The target was an antibiotic biosynthesis monooxygenase domain protein from bacteria.

Target sequence: MHNVGDILWPESFRWRVAMTVIISGYLDFENPEDVPKLIASARPHIEGALSEEGCIAYSWTEDHLTRGRIWVYEEWSSSETLSAHLKSHWYTDMAGHLASYSMKPGAVVKKYRVDLEEPVYDEDGNPRGDFFTADG

Starting nanobody, numbered sequentially along the chain: QVQLQESGGGLVQAGGSLRLSCAASGSTSSIWSMGWYRQAPGKQRELVAVIVDSYTSYADSVKGRFTISRDNAKNTVYLQMDSLRPEDTAVYYCNAKTAGEVWEEYWGQGTQVTVSS

Predicted starting complex, target first:
């Protein structure tokens, strides 16, 4: 389809908008008492990552139900800004910091490419489980 | 799958040196970290040294005396142990952690290090 007489939006037109990437996952450590120390001492690494271009969120938090578990949550403005982070000393320094504690197997760390983002609550304040801004 | 083979343990006098080696084979491209743990009789296994990319870290009890290094061409990690003390006596285990969909961990069989006073 190459006719210019009608305005047609090719499938690839939507990819021209940078898409946020979410990182979500967890790591488990052998000694639960290490977790508060690990997180507290990670502050310079966390502040460093937060200073990078495109970093929207960068959080490492203790799971209070599964002892020894740390949840990671990150948001990056695009795959390009995430890629830059993964090549930076901020990533390497944090990775080394984590590895300096006795880590268990079983970690799961995933990324999600966001093509639709909307509030959980609509304009009337109702919580919505459906995606309601995309229904035209 | 990753297999780890340690070598270099033995008996040494206090103040002496030993160099441990750990050769990795199998799916080595997935290795995220390599390190050394040790376990003395009646004690918990403890992390001694770790290497991730170029980052190295050490337990406080061994800082300045032990050095971890890596030869990527041979997929081998080393632990140079200098100024050994009787309290360094333990079984030393090589460890590798792999990154992927679910992260995994692999251990060597261990090598005994005995430091006599």
């Amino acid at each position: 389809m190459h006719n210019v007489g009608d305005i047609l939006w090719p499938e690839s037109f939507r990819w021209r908008v940078a898409m946020t990437v979410i990182i979500s996952g967890y790591l488990d450590f052998e000694n639960p008492e290490d977790v508060p120390k690990l997180i507290a001492s990670a502050r310079p690494h966390i502040e460093g990552a937060l200073s990078e271009e495109g970093c929207i969120a960068y959080s490492w938090t203790e799971d209070h139900l599964t002892r020894g578990r740390i949840w990671v949550y990150e948001e990056w403005s695009s795959s390009e800004t995430l890629s830059a982070h993964l090549k930076s000393h901020w990533y390497t320094d944090m990775a080394g910091h984590l590895a300096s504690y006795s880590m268990k197997p079983g970690a799961v760390v995933k990324k999600y490419r966001v093509d639709l983002e909307e509030p959980v609550y609509d304009e009337d304040g109702n919580p919505r489980g459906d995606f309601f801004t995309a229904d035209g | 799958q990753v297999q780890l083979q340690e070598s270099g343990g033995g008996l040494v006098q206090a103040g002496g040196s030993l160099r441990l080696s750990c050769a990795a084979s199998g799916s080595t491209s997935s290795i995220w970290s390599m390190g050394w743990y040790r376990q003395a009789p009646g004690k918990q296994r403890e992390l001694v040294a770790v290497i991730v990319d170029s980052y190295t870290s050490y337990a406080d009890s061994v800082k300045g005396r032990f050095t971890i290094s890596r030869d990527n061409a041979k997929n081998t990690v080393y632990l140079q142990m200098d100024s050994l003390r009787p309290e360094d006596t333990a079984v030393y285990y090589c460890n590798a952690k792999t990154a992927g969909e679910v992260w995994e961990e692999y251990w060597g069989q261990g090598t005994q290090v005995t430091v006599s006073s």

All structures and binding effects here were computed rather than measured, and may be mistaken.

## Variant 1: Glu101Leu/Trp103Ile

The first variant, Glu101Leu/Trp103Ile in CDR3, was a far poorer predicted binder than the starting nanobody. Trp103 had rested against the target's Leu27, Met103, Ala107 and Val109 and made backbone hydrogen bonds with its Gly106 and Ala107, while the binder's Glu101 only grazed the surface. The mutant could not be placed reliably on the target, so there were no new contacts to compare. The starting sequence remained the working design.

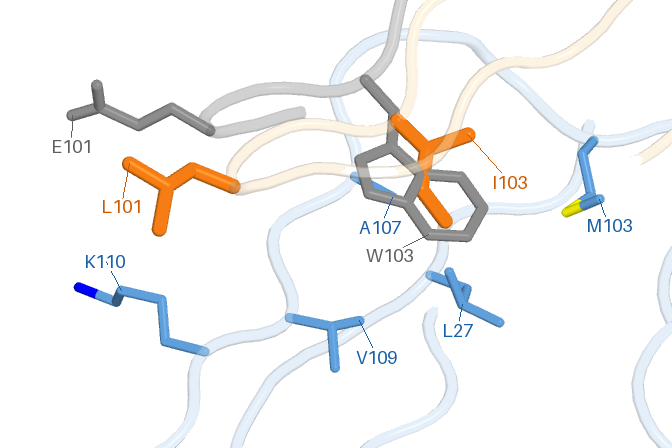
Glu101Leu/Trp103Ile, with old side chains in gray, new ones in orange, and target residues including Leu27, Met103, Ala107 and Val109 in blue. Throughout, dashed lines are the polar contacts of just the one model drawn; the description keeps to bonds found in a majority of the models.

## Variant 2: Lys97Tyr

Lys97Tyr, also in CDR3, was predicted to be advantageous and entered the working design. Lysine had touched only the target's Met103. Tyrosine lay along the target loop from Met103 to Pro105 and hydrogen-bonded to the backbone of its Lys104. A flat ring with a polar tip probably suited a loop offering both nonpolar surface and accessible backbone.

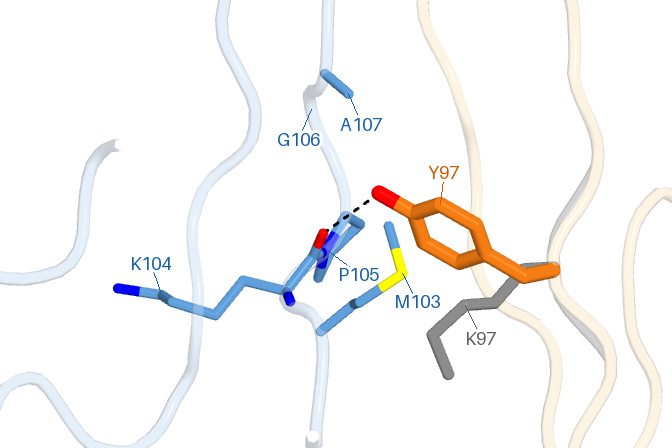
Lys97Tyr beside target residues Met103 through Ala107.

## Variant 3: Tyr97Trp

Tyr97Trp was predicted to be severely damaging, so tyrosine stayed. Tryptophan covered the same three target residues but lost the hydrogen bond to Lys104, and the binder's Trp32 lost its bond to target Tyr91. An aromatic ring alone was apparently insufficient, and the larger one may have shifted the binder.

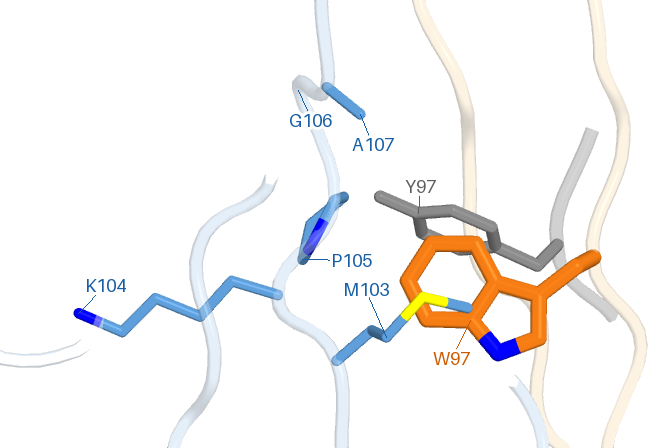
Tyr97Trp against the target stretch from Met103 to Ala107.

## Variant 4: Trp103Ile

On its own, Trp103Ile gave a much poorer predicted binder than the working design. The backbone bonds to target Gly106 and Ala107 survived, but the contact with target Val109 disappeared, as did the bond from binder Trp32 to target Tyr91. The broad indole probably seated this strand pairing better than isoleucine could. This mutation might have sufficed to explain the first variant.

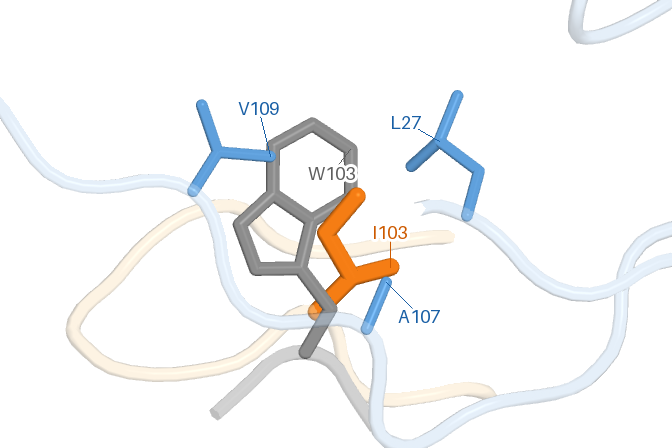
Trp103Ile near the target's Leu27, Ala107 and Val109.

## Variant 5: Trp32Phe/Ser33Met

In CDR1, Trp32Phe/Ser33Met was predicted to do heavy damage and was dropped. Trp32 had hydrogen-bonded to the target's Tyr91 and nestled against its Ala95, Ala99 and Met103. Phenylalanine, whose ring has no hydrogen-bond donor, held no lasting contact, although Met33 picked up target Ala99 and Met103. Losing tryptophan was the likelier cause, but the mutations were not separated.

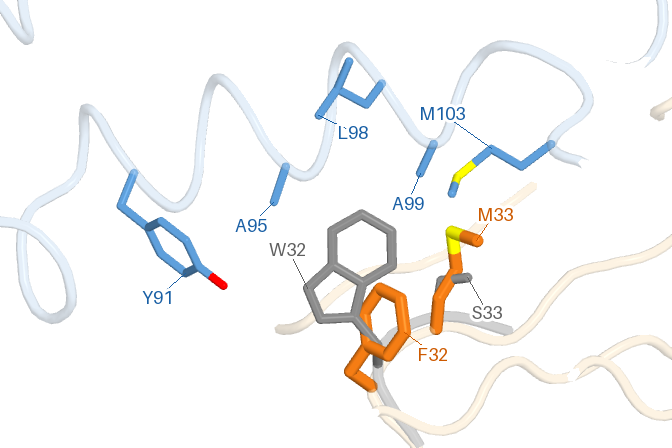
Trp32Phe/Ser33Met with target Tyr91, Ala95, Ala99 and Met103.

## Variant 6: Val50Ile/Glu105Trp

Val50Ile/Glu105Trp was a poorer predicted binder, and neither mutation was kept. In CDR2, Ile50 retained target Ala99 but lost Ser100. In CDR3, glutamate had met only the target's Pro105, whereas tryptophan also reached its Glu30, Met103 and Lys104. Binder Arg45 gained a salt bridge to that Glu30, while binder Leu47 and Trp103 each lost some packing. A wider footprint did not guarantee a better prediction.

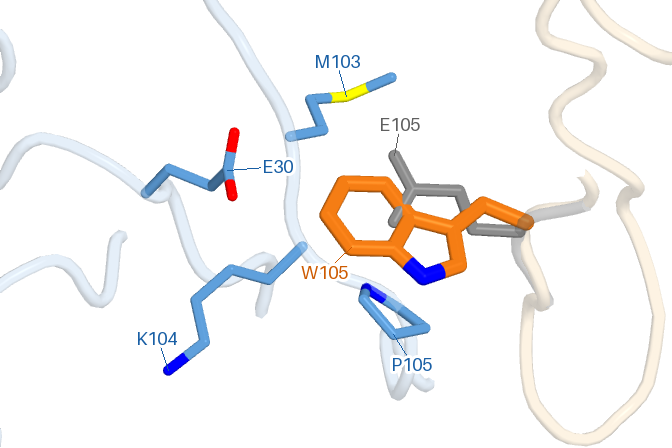
Glu105Trp among target Glu30, Met103, Lys104 and Pro105.

## Variant 7: Tyr97Arg

The prediction for Tyr97Arg was damaging, leaving tyrosine in place. Like the original lysine, arginine touched only the target's Met103, giving up its Lys104 and Pro105 and the backbone hydrogen bond. Flexible, positively charged side chains seemed to fit this loop less well than tyrosine.

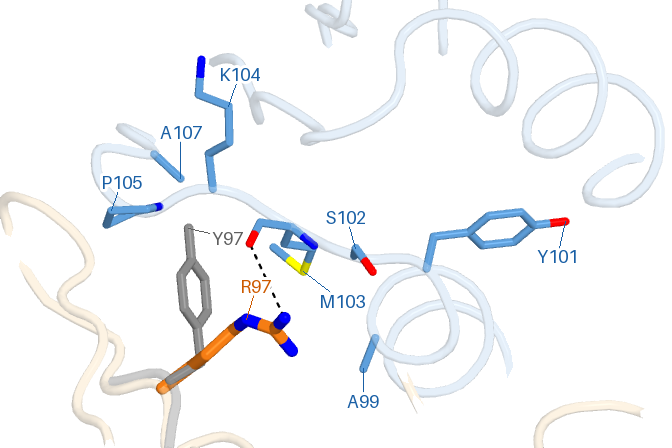
Tyr97Arg alongside the target loop containing Met103, Lys104 and Pro105.

## Variant 8: Ser57Leu

Ser57Leu, in CDR2, produced a far poorer predicted binder and was discarded. Serine had only brushed target Ser100, and leucine pressed against it. Meanwhile, binder Leu47 lost target Tyr101, binder Val52 lost target Gly96, and binder Tyr55 gained target Thr92 and Asp93. The added bulk may have changed how the nanobody sat on the target helix.

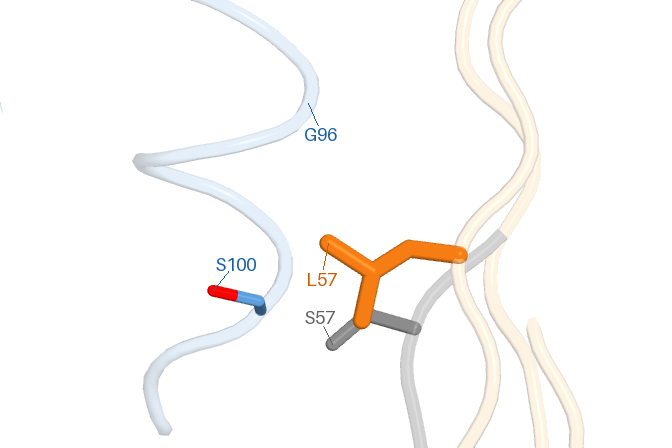
Ser57Leu opposite target Gly96 and Ser100.

## Variant 9: Ser33Thr/Ser57Arg

Ser33Thr/Ser57Arg was predicted to be damaging and was set aside. Both serines had made only faint contact. Thr33 now leaned on target Ala99, and Arg57 hydrogen-bonded to target His97 and Ser100. However, binder Trp32 lost target Ala99 and binder Leu47 lost target Tyr101, so the new contacts may have displaced more useful ones.

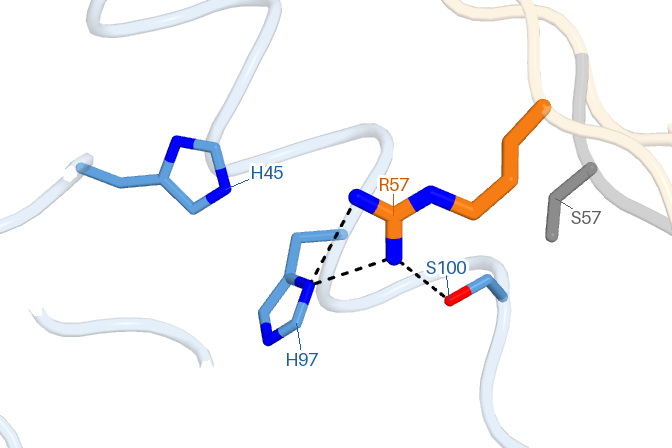
Ser57Arg with target His45, His97 and Ser100.

## Variant 10: Tyr55Gln/Thr98Val

Tyr55Gln/Thr98Val was a better predicted binder and became the working design. In CDR2, tyrosine had lain on target Gly96, whereas glutamine touched target Thr92 and hydrogen-bonded to Asp93 beside it. An amide can donate a hydrogen bond to aspartate, which plausibly suited this polar end of the helix. Binder position 98 had no stable target contact before or after, but valine could have helped by shaping CDR3.

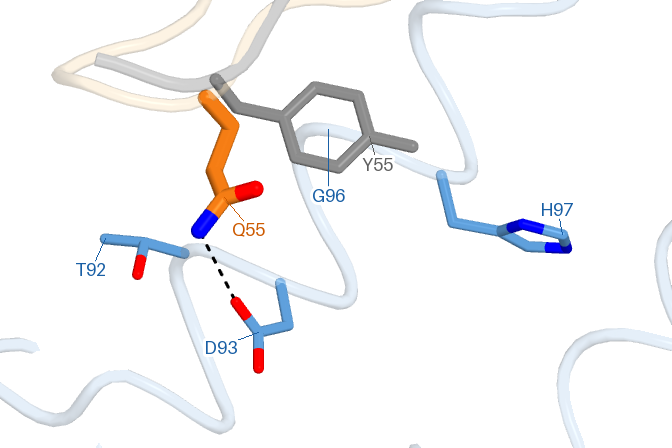
Tyr55Gln beside target Thr92, Asp93, Gly96 and His97.

## Variant 11: Ser57Asn/Trp103Asn

With Ser57Asn/Trp103Asn, the nanobody became a much poorer predicted binder, and the pair was dropped. Asn57 kept target Ser100 and added a bond to the backbone of target Gly96. Asn103 preserved the strand pairing and the contact with target Ala107, while binder Tyr97 lost a backbone bond to target Met103. These changes hardly explained so large a drop, though it echoed the earlier replacements of Trp103.

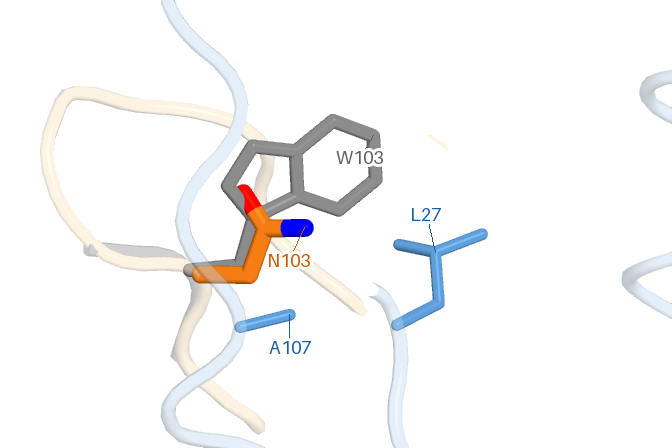
Trp103Asn near target Leu27 and Ala107.

## Variant 12: Val102Leu/Glu105Trp

The CDR3 pair Val102Leu/Glu105Trp was predicted to be damaging and was not adopted. Leucine touched target Gly106 just as valine had. Trp105 spread from target Pro105 onto Met103 and Lys104, and the binder's Tyr97 shifted its contacts toward target Pro105 and Ala107. The two rings may have competed for one loop, although Glu105Trp was never tested alone.

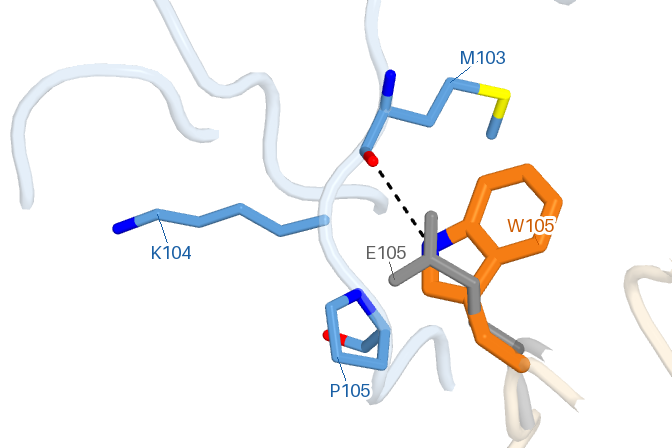
Glu105Trp against target Met103, Lys104 and Pro105.

## Variant 13: Val50Met

Val50Met was predicted to be tolerated, with essentially no change, and the working design kept valine. Both side chains rested on target Ala99. Extra helix contacts from the binder's Val52 and Gln55 brought no evident benefit.

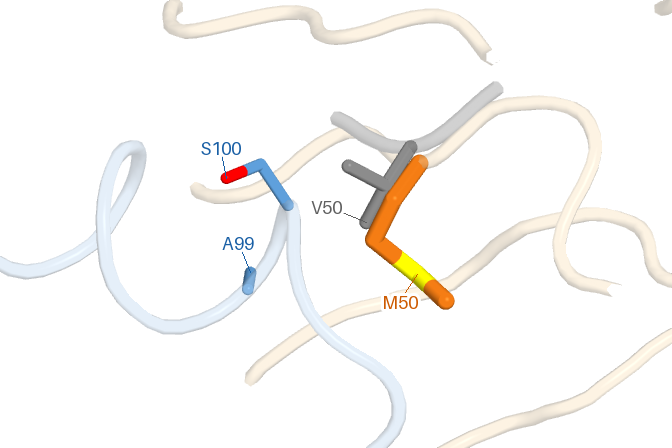
Val50Met facing target Ala99 and Ser100.

## Variant 14: Ser57Pro/Glu105Gln

Ser57Pro/Glu105Gln made a better predicted binder, and both mutations were carried forward. Proline kept serine's contact with target Ser100. Gln105 stayed on target Pro105 and bonded to the backbone of target Met103, while binder Tyr97 lost its own bond there. Glutamine can donate a hydrogen bond where charged glutamate cannot, and proline may have stiffened CDR2, so either could have contributed.

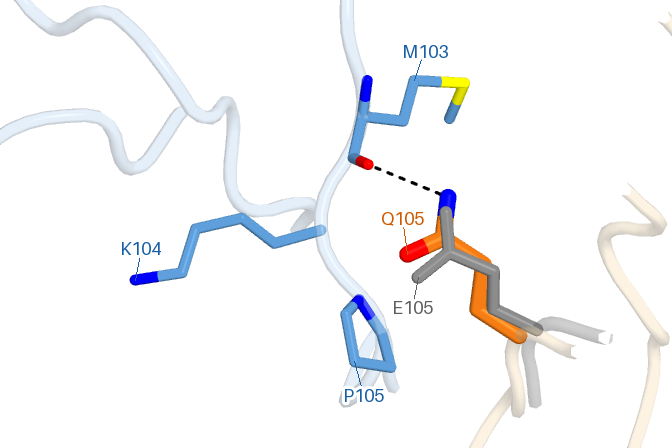
Glu105Gln beside target Met103, Lys104 and Pro105.

## Variant 15: Val52Pro

Val52Pro, in CDR2, was predicted to be highly damaging, and valine stayed. Valine had sat against target Ala95 and Ala99, whereas proline only skimmed Gly96 on that helix. The binder's Asp53 and Gln55 both lost target Thr92, and Gln55 lost its bond to target Asp93. Proline's constrained backbone probably distorted the loop here.

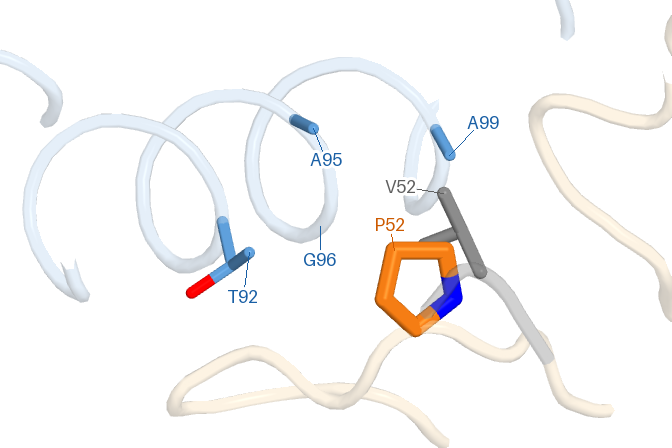
Val52Pro over target Thr92, Ala95, Gly96 and Ala99.

## What the predictions favored

The best design carried Tyr55Gln/Ser57Pro/Lys97Tyr/Thr98Val/Glu105Gln. It was a far better predicted binder than the start, with a confidently modelled interface.

Final sequence: QVQLQESGGGLVQAGGSLRLSCAASGSTSSIWSMGWYRQAPGKQRELVAVIVDSQTPYADSVKGRFTISRDNAKNTVYLQMDSLRPEDTAVYYCNAYVAGEVWEQYWGQGTQVTVSS

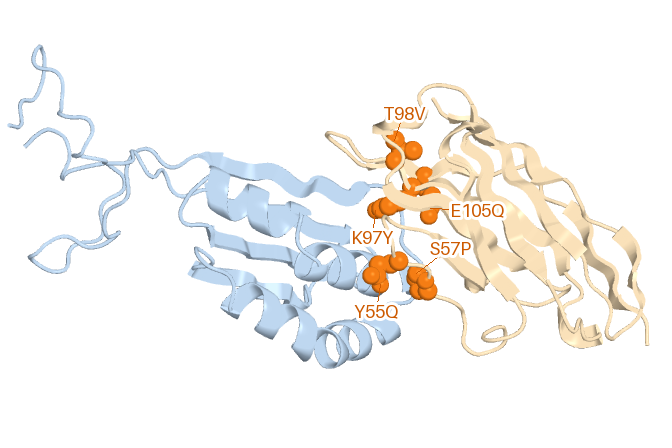
The final complex, with the target pale blue, the binder pale orange and side chains that differ from the start as orange spheres.

Along the target's loop and strand, from Met103 to Ala107, the predictions favored two particular aromatics. At binder position 97, tyrosine combined packing with a backbone hydrogen bond and outperformed lysine, arginine and tryptophan. At binder position 103, every variant without tryptophan fared far worse, even when the backbone pairing survived. Nearby, the binder's Val102 covered target Gly106, and its Gln105 offered the loop a neutral hydrogen-bonding group.

Along the target's helix, from Tyr91 to Ser100, the favored binder had Trp32 for packing and hydrogen bonding, compact nonpolar Val52 against the alanines, and framework Leu47 at one end, with polar Asp53 and Gln55 at the other. Support for Gln55 came only together with Val98, and for Gln105 only together with Pro57.

The predictions argued against proline at binder position 52 and leucine at 57 and, less directly, against phenylalanine at 32, arginine at 57 and tryptophan at 105. Overall, they favored keeping both original tryptophans and adding well-placed hydrogen bonds over simply adding bulk.